Q: The target is the Activator of Hsp90 ATPase homologue 1/2-like C-terminal domain-containing protein.

Target sequence: MKKSEAPILVRETFDLSIELLWSYLTERELMIQWYFENIPEFQAMLGFETEFEVENEGRVFPHNWKVMAVTPFRKISYNWKYKGFAGDSTVTFELRDLGGKTELSLTHEVLEDFNDEIPEFSRASCQAGWTYFIKERLTRLVNQKSGKE

Starting nanobody, numbered sequentially along the chain: QVQLVESGGGLVQAGGSLRLSCAASGNILRRLQFGWYRQTPGSQRELVATILISRELPAGNTNYVDSVKGRFTISGDNAKNTVYLQMSSLKPEDTAVYYCNLLQPKEYSDDEYEYWGQGTQVTVSS

A: All structures and outcomes here are computational predictions, and real binding may differ.

Q: What happens with Arg31Val and Ser54His in the binder?

A: The mutant ranks far lower, with no reliable pose. In the parent, Arg31 in CDR1 packs against the target's Ile18, Glu19 and Phe73 and forms salt bridges with Glu19 and Asp97. Ser54 in CDR2 hydrogen-bonds to that same Glu19. Either substitution could be responsible.

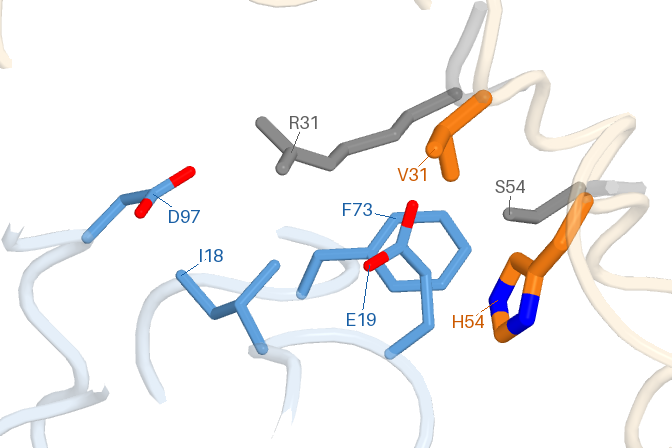
Arg31Val and Ser54His overlaid on the parent's pose near target Glu19 and Phe73, with old side chains gray, new ones orange and target residues blue. In every panel, a dashed line is a polar contact in that particular model; only those that persist from model to model count as bonds in the text.

Q: And Arg31His with Asp110Asn?

A: This also ranks far lower, and its placement is uncertain. Histidine is shorter than arginine and mostly neutral, while asparagine cannot keep the salt bridge from Asp110 in CDR3 to the target's Lys75. Their effects cannot be separated.

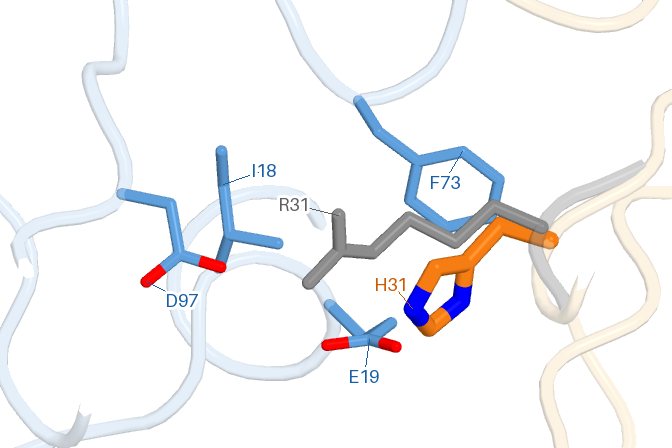
Arg31His overlaid on the parent's pose, with target Ile18, Glu19, Phe73 and Asp97.

Q: What does Glu112Leu do in CDR3?

A: It ranks about level with the parent, which stays. Glutamate only grazes the target's Thr71 and Pro72, whereas leucine packs against Thr71. Elsewhere, binder Pro105 gains contact with target Phe73, but Leu57 loses it, and Ser54 loses its hydrogen bond. These shifts may cancel out.

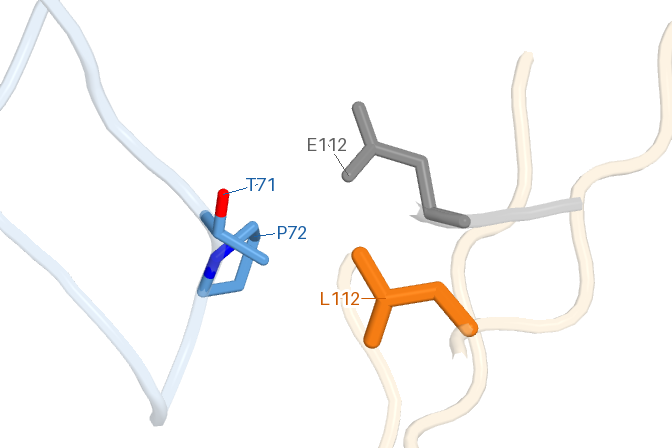
Glu112Leu beside target Thr71 and Pro72.

Q: How about Arg31Trp with Ser109Glu?

A: The pair ranks far lower and has no dependable pose. Tryptophan puts a bulky, rigid ring where a flexible chain lay against the target's Glu19 and Phe73. Ser109 in CDR3 bonds to target Arg74 through backbone, which glutamate could in principle preserve, but neither substitution is isolated.

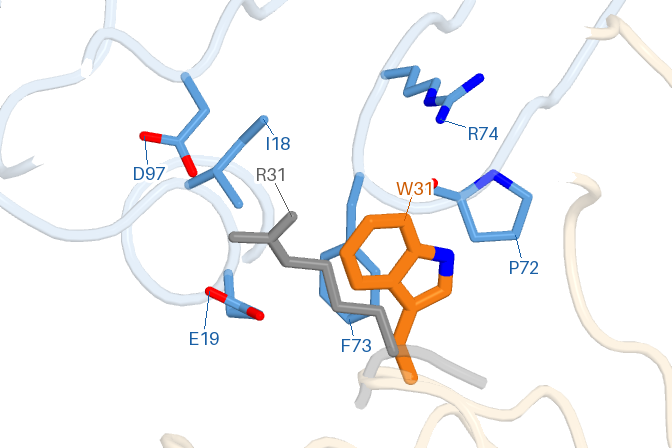
Arg31Trp among target Glu19, Pro72, Phe73 and Asp97.

Q: What comes of Glu56Ser and Asp111Gln?

A: They rank far lower, without a settled pose. Glu56 in CDR2 hydrogen-bonds to the target's Ser17 and packs against Glu19, and serine may be too short to do so. Asp111 in CDR3 has no steady contact, though changing it could affect its loop.

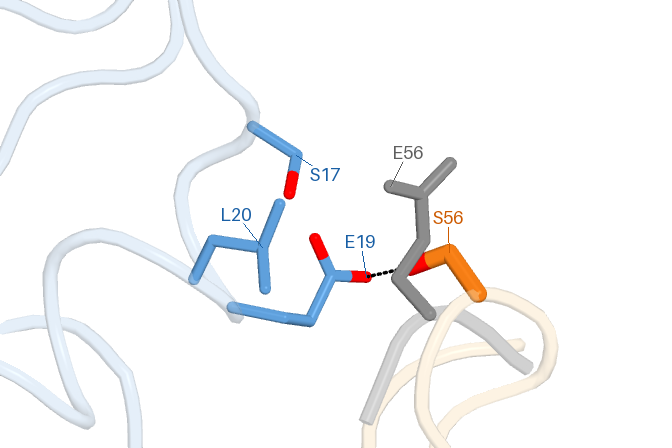
Glu56Ser near target Ser17, Glu19 and Leu20.

Q: And Glu56Tyr alone?

A: Far lower, with no trustworthy placement. Tyrosine removes a negative charge near the target's Glu19, but its ring may be unable to reproduce glutamate's hydrogen bond to Ser17.

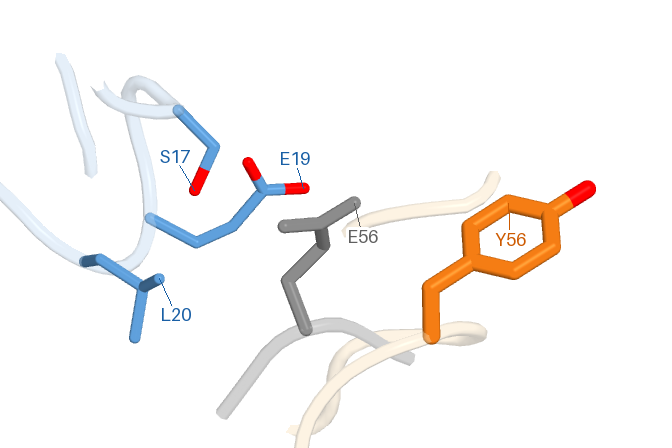
Glu56Tyr overlaid on the parent's pose, with target Ser17, Glu19 and Leu20.

Q: What about Arg31Glu?

A: The mutant ranks far lower, and the complex is uncertain. An acid now replaces the partner of the target's Glu19 and Asp97, plausibly turning attraction into repulsion.

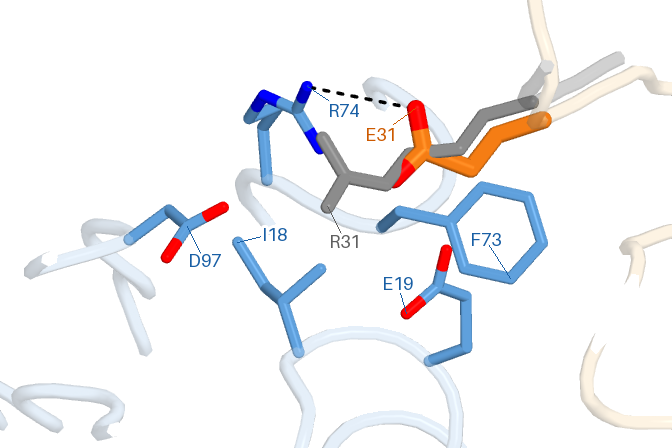
Arg31Glu near target Glu19, Phe73 and Asp97.

Q: How do Pro58Asp and Asp110Thr fare?

A: They rank lower. Pro58 in CDR2 brushes the target's Leu20, while aspartate makes no lasting contact. Thr110 gives up the salt bridge to target Lys75 and only skims Thr71 and Arg74. Losing that bridge or proline's stiffness could explain the drop.

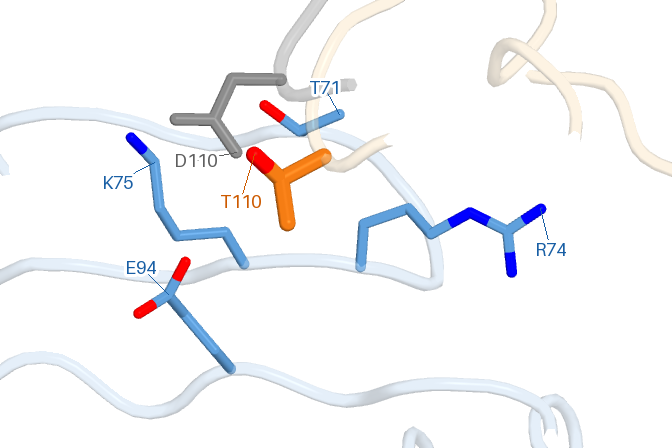
Asp110Thr with target Thr71, Arg74, Lys75 and Glu94.

Q: What does Glu56Val give?

A: A far lower rank and no reliable pose. Valine's short, nonpolar side chain cannot hydrogen-bond to the target's Ser17, which may be the cost.

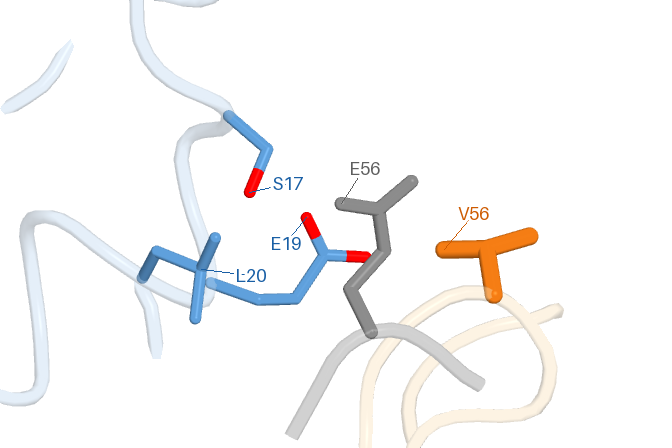
Glu56Val overlaid on the parent's pose, with target Ser17, Glu19 and Leu20.

Q: And reversing the charge with Glu56Lys?

A: It too ranks far lower, with its placement unresolved. Lysine might seem a natural partner for the target's Glu19, but it cannot accept a hydrogen bond. Glutamate's fit against Ser17 apparently matters more than the like charge nearby.

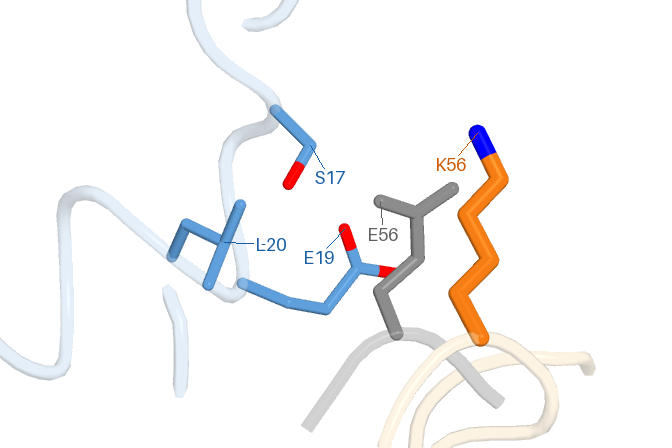
Glu56Lys near target Ser17, Glu19 and Leu20.

Q: What is the effect of Ser54Gln?

A: This mutant ranks far lower and lacks a convincing pose. Serine both packs against and hydrogen-bonds to the target's Glu19. Glutamine can donate a hydrogen bond too, so the trouble may be its size.

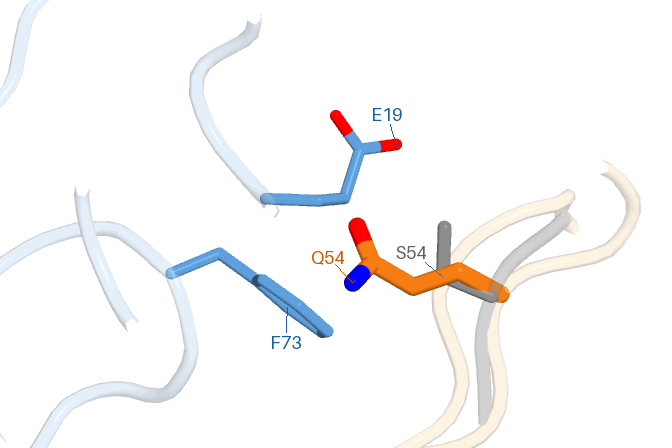
Ser54Gln overlaid on the parent's pose, with target Glu19 and Phe73.

Q: What about Pro105Tyr in CDR3?

A: It ranks higher and becomes the parent. Proline packs only on the target's Pro72, whereas tyrosine also reaches Phe73, and a broad ring probably suits that nonpolar patch. Binder Leu52 gains contact with Pro72 and Tyr108 with Asp97, although Glu107 also approaches that acid. Binder Gln33 and Leu57 lose their contacts with Pro72 and Phe73, respectively.

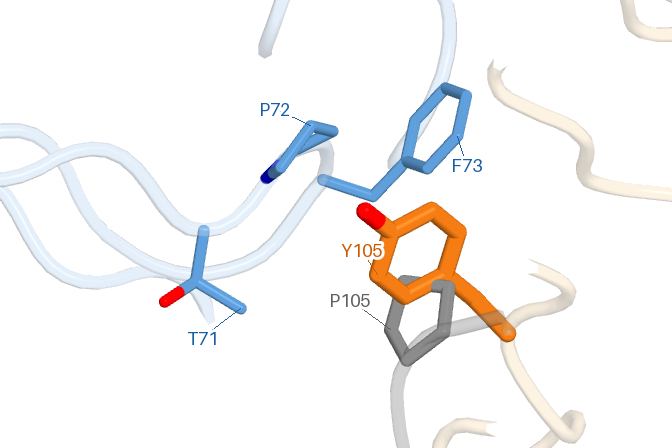
Pro105Tyr beside target Thr71, Pro72 and Phe73.

Q: On that parent, what do Arg31Leu and Arg55Lys do?

A: Together they rank higher, and both are carried forward. Leu31 keeps the packing on the target's Glu19 and Phe73 without either salt bridge, so those bridges appear dispensable here. Position 55 in CDR2 has no steady contact before or after. Elsewhere, binder Asn61 gains packing on target Glu27, while Tyr105 packs on target Arg74 and Asp111 forms a backbone hydrogen bond to it. Neither substitution can be credited alone.

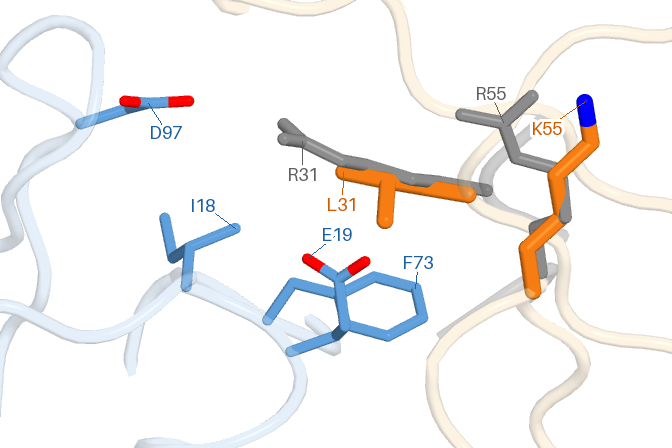
Arg31Leu and Arg55Lys, with target Ile18, Glu19, Phe73 and Asp97.

Q: How does Lys106Pro fare in CDR3?

A: The mutant ranks higher and takes over as parent. Both residues make a backbone hydrogen bond to the target's Arg74, so the contacts do not explain the gain. Proline may steady the loop, or removing a positive charge near Arg74 may help.

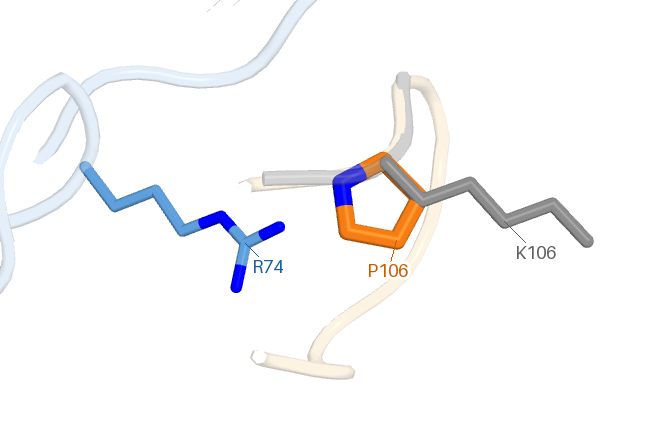
Lys106Pro beside target Arg74.

Q: And Leu31Val?

A: It ranks far lower, with no dependable pose. Valine is also hydrophobic, but is shorter and branches next to the backbone. It may not reach the target's Glu19 and Phe73 as leucine and arginine do.

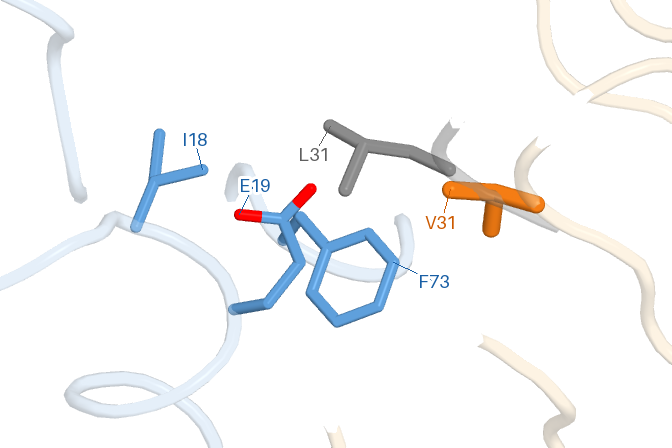
Leu31Val near target Ile18, Glu19 and Phe73.

Q: What happens with Leu52Asn and Ser54Ile in CDR2?

A: The pair ranks far lower, and its placement is uncertain. Asparagine puts a polar group where leucine packs on the target's Pro72 and Phe73. Isoleucine adds bulk and removes the hydroxyl that bonds to Glu19. Either could be the cause.

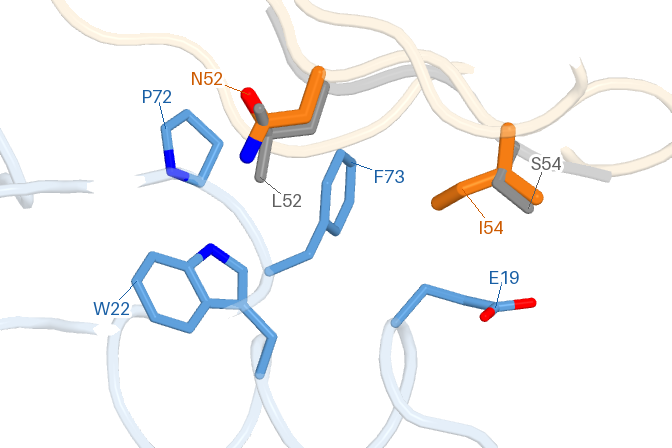
Leu52Asn and Ser54Ile, with target Glu19, Trp22, Pro72 and Phe73.

Q: What does Glu56Tyr do in the current parent?

A: Again it ranks far lower, without a reliable pose. Glu56 still hydrogen-bonds to the target's Ser17 in this parent, and the substitutions elsewhere apparently cannot compensate for replacing it.

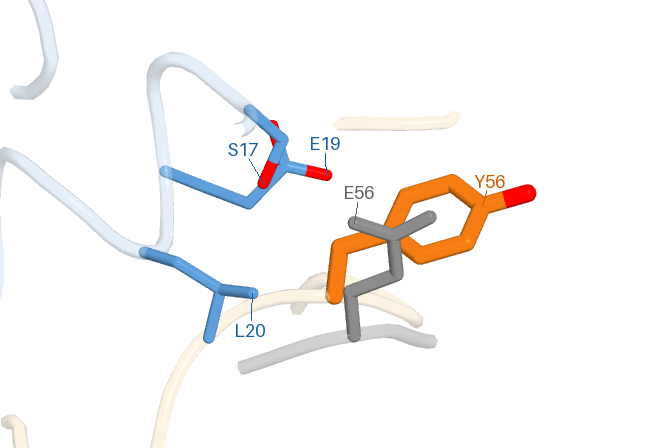
Glu56Tyr overlaid on the current parent's pose, with target Ser17, Glu19 and Leu20.

Q: Which design is best overall?

A: The one carrying Arg31Leu, Arg55Lys, Pro105Tyr and Lys106Pro. It ranks far higher than the start, and its interface is predicted with confidence.

Final sequence: QVQLVESGGGLVQAGGSLRLSCAASGNILRLLQFGWYRQTPGSQRELVATILISKELPAGNTNYVDSVKGRFTISGDNAKNTVYLQMSSLKPEDTAVYYCNLLQYPEYSDDEYEYWGQGTQVTVSS

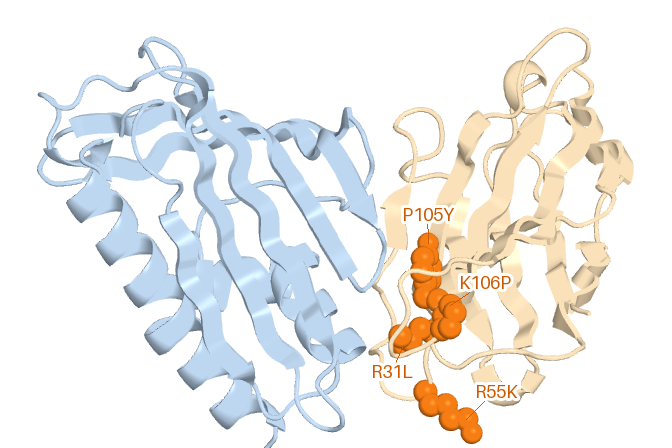
The final complex, with the target pale blue, the binder pale orange and the side chains that differ from the start as orange spheres.

Q: What does this target want from a binder?

A: The predictions favor covering the target's Pro72 and Phe73 with aromatic and nonpolar side chains: Tyr105 and Leu52 touch both, and Leu31 spans Phe73 and Glu19. Around target Glu19 they favor a small hydroxyl at binder position 54 and glutamate at 56, bonded to target Ser17. Binder Arg30 supplies a salt bridge to Glu19 in the final design.

In CDR3, they favor proline at 106, with backbone hydrogen bonds from positions 106 and 109 to 111 holding target Arg74. Framework residues Leu47, Asn63, Tyr64 and Lys69 meet the target between Glu41 and Met45, though their importance is untested.

The predictions argue against valine or glutamate at 31, and less clearly against histidine or tryptophan, which appear only in paired substitutions. They also disfavor enlarging Ser54 or replacing Glu56, even to relieve its like charge with the target's Glu19.